Reading a minibinder's interface with TsaB

The starting design is a 72-residue, three-helix minibinder against an alphaproteobacterial TsaB, a subunit of the tRNA threonylcarbamoyltransferase complex.

Target: MLTLALHTAMAGCDVAIQRDGTVLANLSEAMRKGQDARLPGLVALACEQAGVTLEEVERFGVVTGPGSFTGVRVGVAFARGLALATGVPCVGVSSLEAALPDGQQGSAIVLLPAQKRPPDITYWAQTFRSGAATAPPEEMPLQAVADLLNAHPHMVFGNATALQEILPDLSVRVAQPSAARAAALTAVFDPASHPPRPSYARAPDAALPGGKSLA

Starting design: MSEKTKTELIWEIVKIYMEVFKEFYRKNDDDDFTEEDWDEVERKLVKRIKKEFKNDDDDDFEFFNFILERFR

Folding the sequences together gives this model.
């Protein structure tokens, strides 16, 4: 299956194209703003490098967050627009799913920094069993993650420097969300259960009084 | 009009979609988009396409109907 995925959730503008597990294009540009203006050119370049046209793409994927609030919405909108214009499914992939390597076995957790300011350090977290998510993404306090790992061993992926300071023997496999991983997952996810919708990992009772905890 | 490739028509639709999204974004830049908000973007897209393609020839008419069927 030929898929194209977008990742604009984390200070970047990334596009990947894959066919049947082979990456045909994997373009990445560091970018804090202006992804909406860059995406048309980057998608066109990715198609050119892959030797495919947009109308040949069988599914579009997008990293839905958590991450940059503005970056997530732009990427989701662009992917929805592409899928609508081509008449094919659009698939959402969480930032944590897009950070988990292929072929992972057993219990795993992906951790990405959410709140970095002490004493309120938090992680965006998602748990997995042999590559399949066991829960949606959530924002967890540093100590809650430490307590989880002490009670239930997991293979840890992502970026968890502050956690390693309080658990110095913890091994963390460095990982980050990738458009290439999102493109691979787009081919296998059920579009009906993985909608292209921003994924916000925040407390249930937190009203947004004009500010954002995830920006 | 009948000389446009499918790829060119796809990019025109994506351009219109992003214009509609940005208008909605300015209105709701601090709020989460709900599925209803995404549906409204798509409804506005349909209205905009109908306005911009109201003088269709036969080839553009078939592409336009193909797009409209996806909103049902």
């Amino acid at each position: 299956m030929l898929t194209l995925a977008l990742h604009t959730a984390m200070a970047g503008c990334d596009v990947a194209i894959q066919r049947d597990g082979t990456v045909l294009a994997n373009l990445s540009e560091a970018m804090r703003k202006g992804q909406d203006a860059r995406l048309p050119g980057l998608v066109a370049l990715a198609c050119e490098q892959a030797g495919v046209t947009l109308e040949e793409v069988e599914r579009f994927g997008v990293v839905t967050g958590p991450g940059s609030f503005t970056g997530v919405r732009v990427g989701v909108a662009f992917a929805r627009g592409l899928a609508l214009a081509t008449g094919v499914p659009c698939v959402g992939v969480s930032s944590l799913e897009a950070a988990l390597p292929d072929g992972q076995q057993g219990s795993a957790i992906v951790l990405l920094p959410a709140q970095k300011r002490p004493p309120d350090i938090t992680y965006w977290a998602q748990t997995f069993r042999s590559g399949a998510a066991t829960a949606p993404p959530e924002e967890m306090p540093l100590q809650a993650v430490a307590d989880l790992l002490n009670a239930h061993p997991h293979m840890v992926f992502g970026n968890a420097t502050a956690l390693q300071e309080i658990l110095p023997d913890l091994s963390v496999r460095v990982a980050q969300p990738s458009a290439a991983r999102a493109a691979a997952l787009t081919a296998v996810f059920d579009p009906a259960s993985h909608p292209p919708r921003p994924s916000y990992a925040r407390a249930p009772d937190a009203a947004l009084p004009g500010g954002k905890s995830l920006a | 009009m009948s000389e446009k490739t499918k790829t060119e028509l796809i990019w025109e639709i994506v351009k219109i979609y992003m214009e509609v999204f940005k208008e909605f974004y300015r209105k709701n830049d601090d709020d989460d988009f709900t599925e209803e908000d995404w549906d409204e973007v798509e409804r506005k897209l349909v209205k905009r396409i109908k306005k911009e393609f109201k003088n269709d020839d036969d080839d553009d008419f078939e592409f336009f109907n193909f797009i409209l069927e996806r909103f049902r």

Binder helix 1 lays I10, W11, V14, Y17, M18 and F21 along a largely nonpolar target surface that includes A77, F78, L82 and A85. The following loop reaches target R73, helix 2 offers E35 and E42 to target R80, and helix 3 covers target L84.

All structures and outcomes here come from prediction, and real binding may differ. Each step mutates the best design so far, the parent. Mutated residues are the binder's, and the partners they touch are the target's.

1. Q: I10 touches E55, A85 and T86, loop residue F33 touches R73, and R70 meets L84 and G87. Does I10L/F33K/R70H make the binder stick better? A: No, predicted binding is far worse. L10 keeps its partners, but K33 disengages, H70 loses L84, and binder E35 loses R80. Lysine may suit the positive R73 poorly compared with a ring.

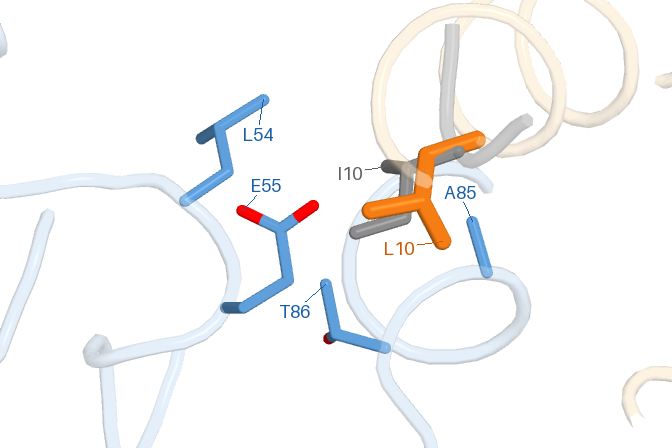
I10L beside target L54, E55, A85 and T86, with the old side chain gray, the new one orange and target residues blue. Only one of the repeated predictions is pictured each time, with dashes for its possible hydrogen bonds; only those that persist from model to model count as bonds in the text.

2. Q: Y17 covers A77, R80, G81 and L84, F21 covers R73, V74 and A77, and D32 meets F69 and Y200. What's the verdict on Y17H/F21R/D32E? A: Unfavorable: much weaker predicted binding. No reliable placement emerges. Putting polar groups over this patch, including arginine near R73, is a plausible cause.

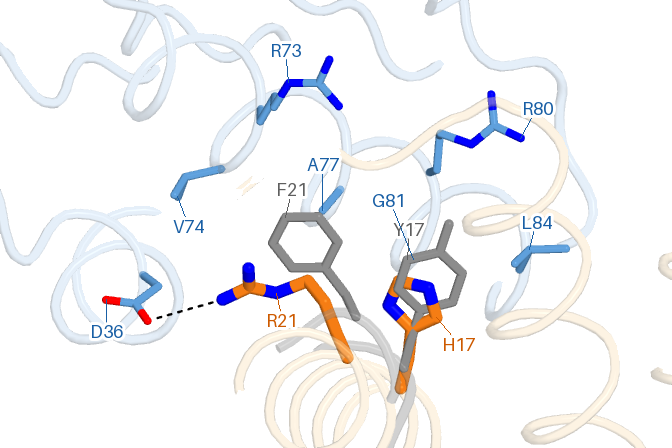
Y17H and F21R with target R73, V74, A77, R80 and G81.

3. Q: Alongside I10 and Y17 in helix 1, Y25 hydrogen-bonds to T70 and leans on R73. Does I10L/Y17Q/Y25Q improve, impair or maintain binding? A: It likely impairs it. L10 keeps its contacts, Q17 hydrogen-bonds to A77's backbone but loses R80 and L84, and Q25 only grazes R73. The new bond probably cannot replace the lost ring surface.

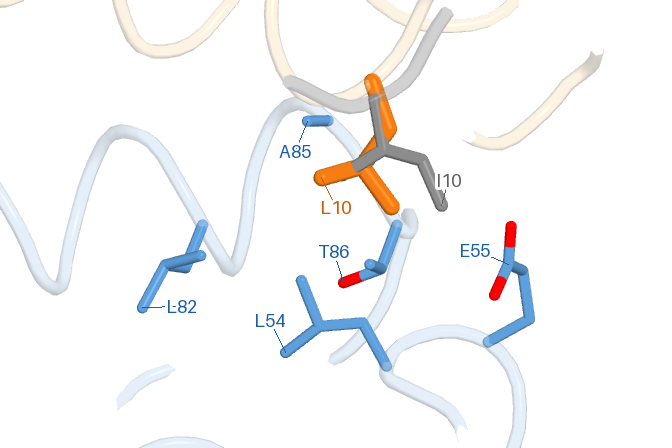
I10L with target E55, L82, A85 and T86.

4. Q: I10 and I13 both rest on A85, with Y17 over G81. Is I10K/I13E/Y17L beneficial? A: No, it is predicted to be highly detrimental. The binder finds no dependable position. Added charges around A85 and a missing ring could each contribute.

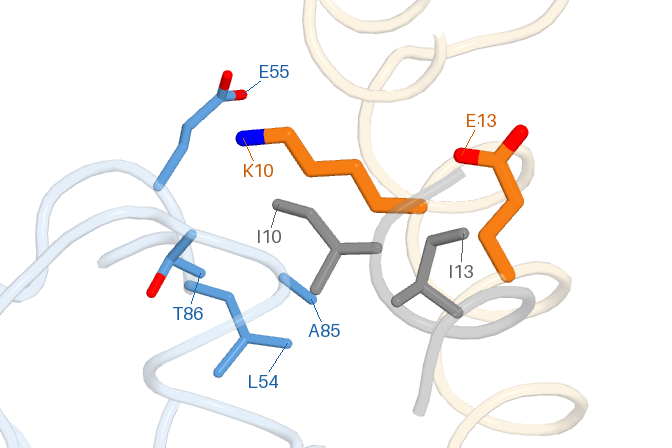
I10K and I13E, overlaid on the parent's pose, near target E55, A85 and T86.

5. Q: I10 lies beside acidic E55, F21 against R73, and D32 against F69 and Y200. Does I10R/F21W/D32Q tighten the hold? A: No, predicted binding stays roughly where it was. R10 adds a salt bridge to E55 and a hydrogen bond to A85's backbone, W21 keeps its partners, and Q32 retains Y200. Contacts lost by binder K6, Y25 and F33 may offset the gains.

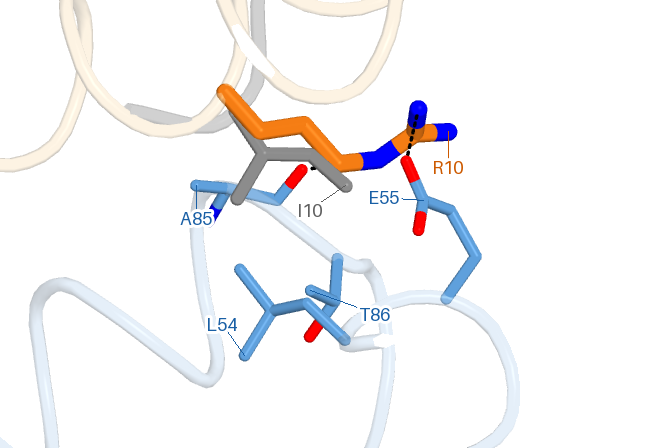
I10R with target L54, E55, A85 and T86.

6. Q: I10 and F21 touch A85 and A77, respectively, while F71 in helix 3 touches L84. What's the verdict on I10T/F21I/F71L? A: Unfavorable: weaker predicted binding. T10 hydrogen-bonds to E55 but loses T86, I21 keeps only A77, and L71 retains L84. The smaller side chains probably cover too little.

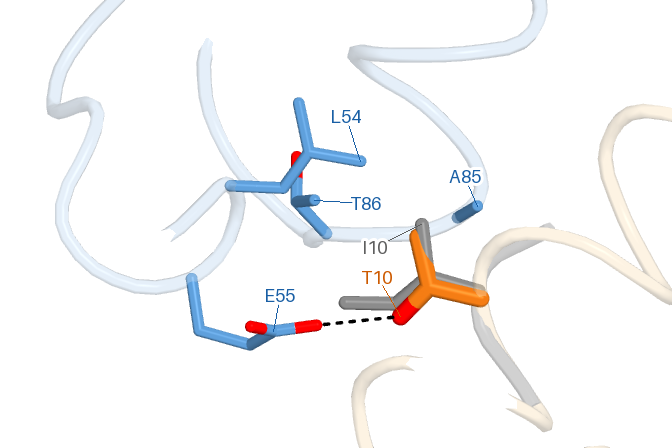
I10T with target L54, E55, A85 and T86.

7. Q: V14 sits against F78 and L82, D30 brushes F69, and E35 forms salt bridges with R80 and R197. How should V14I/D30T/E35K affect binding? A: It likely maintains it. I14 keeps the same partners, T30 stays peripheral, and K35 rests against R197. Those salt bridges appear dispensable in this combination.

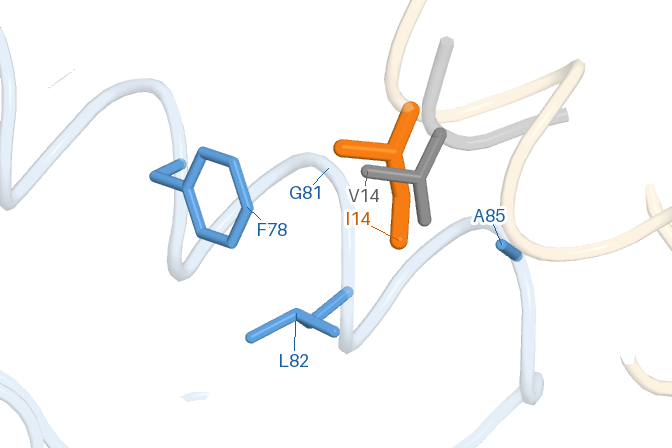
V14I with target F78, G81, L82 and A85.

8. Q: F21 and F33 flank R73, and W38 in helix 2 spans V76, A77, R80 and P198. Is F21E/F33L/W38Q beneficial? A: No, it is predicted to be detrimental. E21 keeps only A77, L33 disengages, and Q38 holds only R80, now with a hydrogen bond. Losing these rings probably uncovers nonpolar surface.

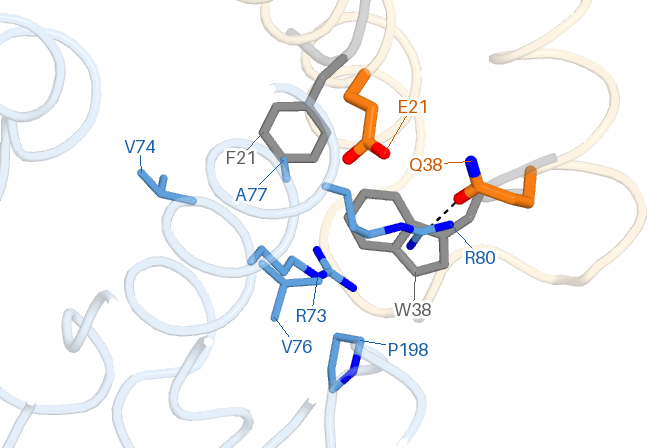
W38Q and F21E with target R73, V76, A77, R80 and P198.

9. Q: D32 meets F69 and Y200, while L45 and F71 converge on L84. Does D32N/L45K/F71H make the binder stick better? A: No, predicted binding is worse. N32 merely skims R73, and neither K45 nor H71 holds the target. L84 seems to prefer nonpolar neighbors.

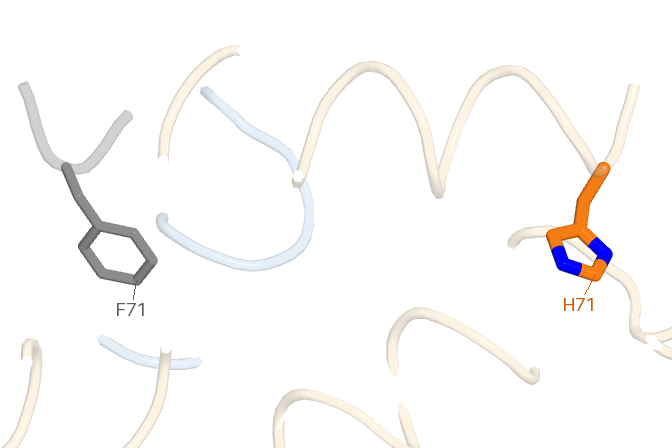
F71H, with the parent overlaid on the new pose and no target residue near enough to draw.

10. Q: E3 has no lasting partner, D31's backbone hydrogen-bonds to R73, and W38 spans V76, A77, R80 and P198. What's the verdict on E3K/D31G/W38F? A: Favorable: stronger predicted binding, and this becomes the parent. K3 stays free, G31 and F38 preserve the old contacts, and binder I67 gains L84. Phenylalanine appears sufficient here, but such similar contacts leave the gain largely unexplained.

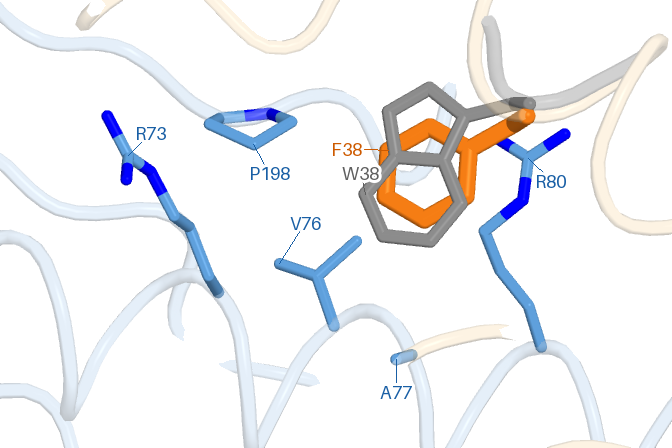
W38F with target R73, V76, A77, R80 and P198.

11. Q: In helix 2, E35 pairs with R80 and R197, F38 reaches from V76 to P198, and L45 brushes L84. What should E35R/F38M/L45Y do to binding? A: It likely impairs it severely. R35 puts positive charge near R197, M38 retains only R80, and Y45 meets L84. The missing ring is a suspect, perhaps compounded by repulsion, although lysine at 35 was tolerated in step 7.

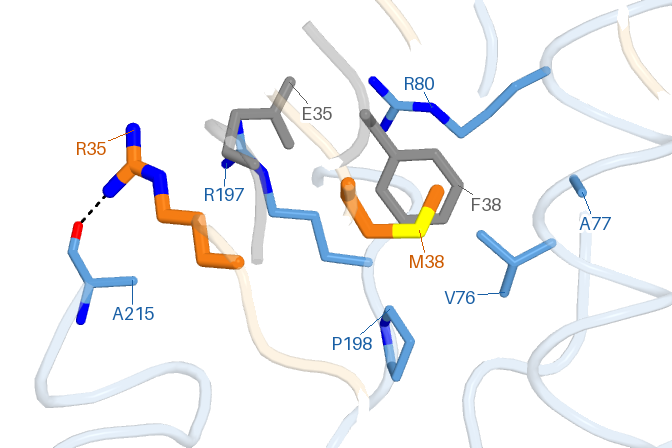
F38M and E35R with target V76, A77, R80, R197 and P198.

12. Q: F21 touches R73 and A77, D29 has no regular partner, and E35 pairs with R80 and R197. Is F21M/D29F/E35K beneficial? A: No, it is expected to be detrimental. F29 gains F69 and a backbone hydrogen bond to R73, but M21 loses R73, K35 hardly reaches R197, and binder F38 loses A77. Given step 7, removing the ring at 21 seems the likelier cause.

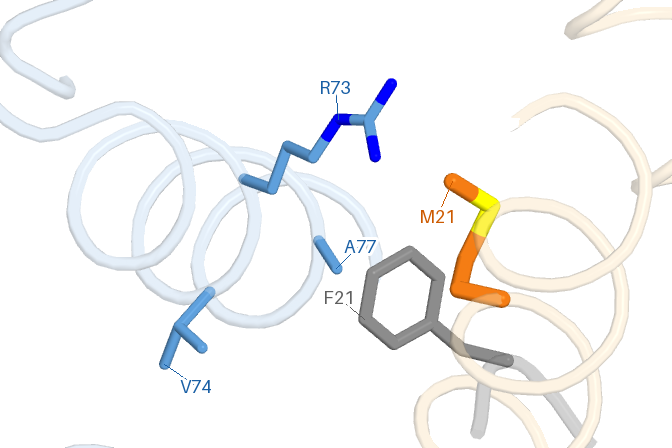
F21M with target R73, V74 and A77.

13. Q: Y25 now hydrogen-bonds to R73, D29 is free, and F33's backbone bonds to Y200. Does Y25K/D29P/F33Y strengthen the grip? A: Yes, predicted binding improves, making this the new parent. P29's backbone hydrogen-bonds to R73, and Y33 lies against R73 and P198, though K25 only grazes the target and binder E35 loses R197. Proline may steady the loop while tyrosine adds coverage, but their shares cannot be separated.

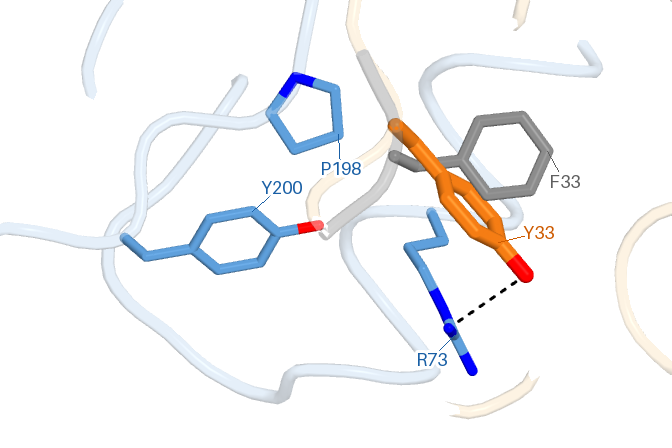
F33Y with target R73, P198 and Y200.

14. Q: K6 touches E55, F21 covers R73 and A77, and E35 pairs with R80. What's the verdict on K6R/F21L/E35R? A: Unfavorable: far weaker predicted binding. No trustworthy arrangement appears. Losing the ring at 21 and putting arginine near R80 are both plausible causes.

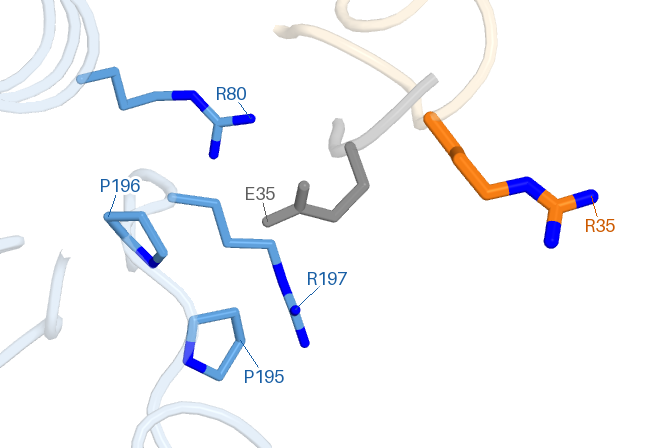
E35R, overlaid on the parent's pose, near target R80, P195, P196 and R197.

15. Q: Y17 covers A77, R80 and G81, F21 covers R73 and A77, and K22 forms a salt bridge with D36. How should Y17F/F21T/K22S affect binding? A: It likely impairs it greatly. The placement is too uncertain to read contacts. A hydroxyl, a ring and a charge vanish together, so even the conservative Y17F cannot be judged alone.

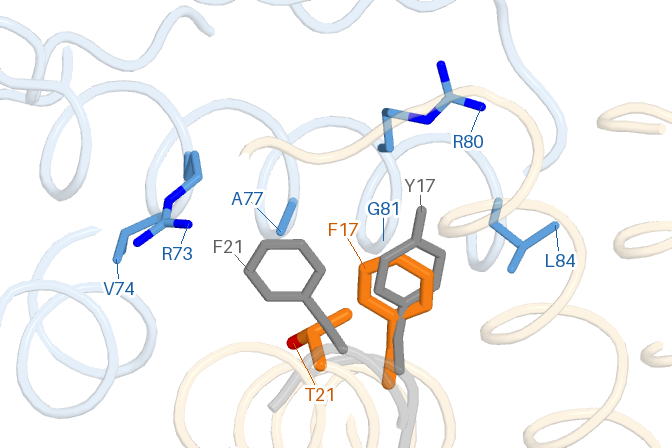
Y17F and F21T with target R73, A77, R80 and G81.

16. Q: K6 touches E55, D39 has no lasting partner, and I67 meets L84. Is K6R/D39S/I67V beneficial? A: No, it is predicted to be inconsequential. R6 keeps E55, S39 stays free, and V67 touches L84 and A85 as binder F66 loses A85. This suggests K6R was not the main problem in step 14.

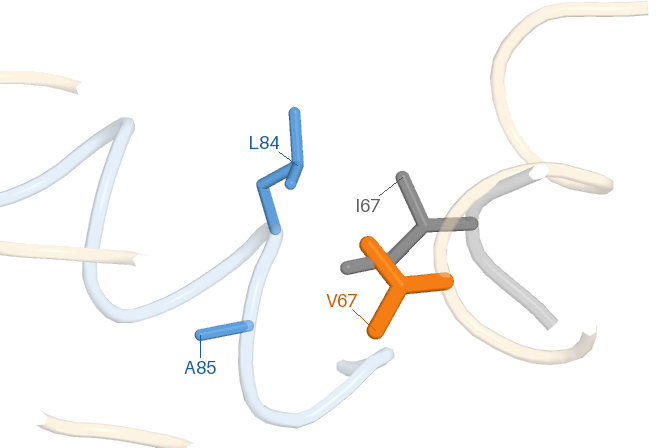
I67V with target L84 and A85.

17. Q: K22 pairs with D36, E35 pairs with R80, and F66 in helix 3 covers A85, T86 and G87. Does K22Y/E35Y/F66W make the binder stick better? A: No, predicted binding is worse. Y22 hydrogen-bonds to D36, Y35 shifts to P195 and R197, and W66 keeps only T86. The binder's loop also loses bonds to target R73 and R202. The added bulk may disturb the fit.

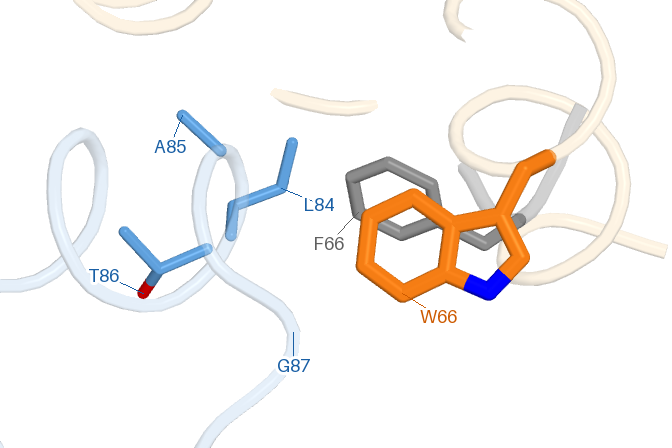
F66W with target L84, A85, T86 and G87.

The best design comes from step 13 and carries E3K/Y25K/D29P/D31G/F33Y/W38F. Its interface is modelled with confidence, and it is predicted to bind better than the start.

Final design: MSKKTKTELIWEIVKIYMEVFKEFKRKNPDGDYTEEDFDEVERKLVKRIKKEFKNDDDDDFEFFNFILERFR

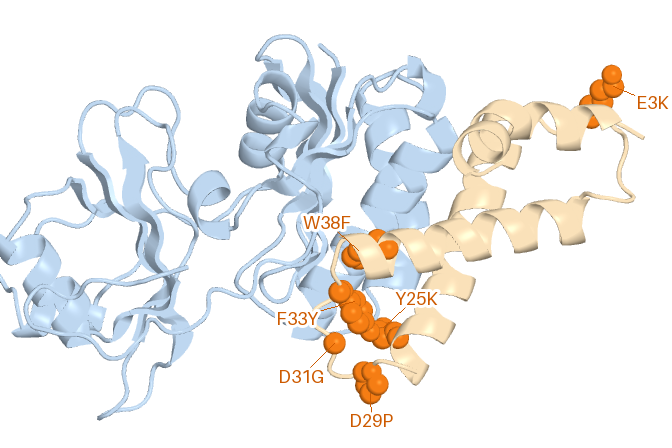
The final complex, with the target pale blue, the binder pale orange and side chains that differ from the start as orange spheres.

The predictions favor a nonpolar helix 1 face, with binder I10, W11, I13, V14 and M18 covering the target surface around F78, L82 and A85. They favor rings near target R73, A77 and R80: tyrosine at binder position 17, phenylalanine or possibly tryptophan at 21, tyrosine at 33 and phenylalanine at 38. Binder L45, I67 and F71 give target L84 nonpolar neighbors, while K22 complements target D36, and E35 and E42 complement target R80.

Because mutations came in groups, these preferences are inferences. The predictions argue against removing those rings, placing polar side chains around target L84, or putting arginine at binder position 35. They leave more freedom at binder positions 6, 25 and 39.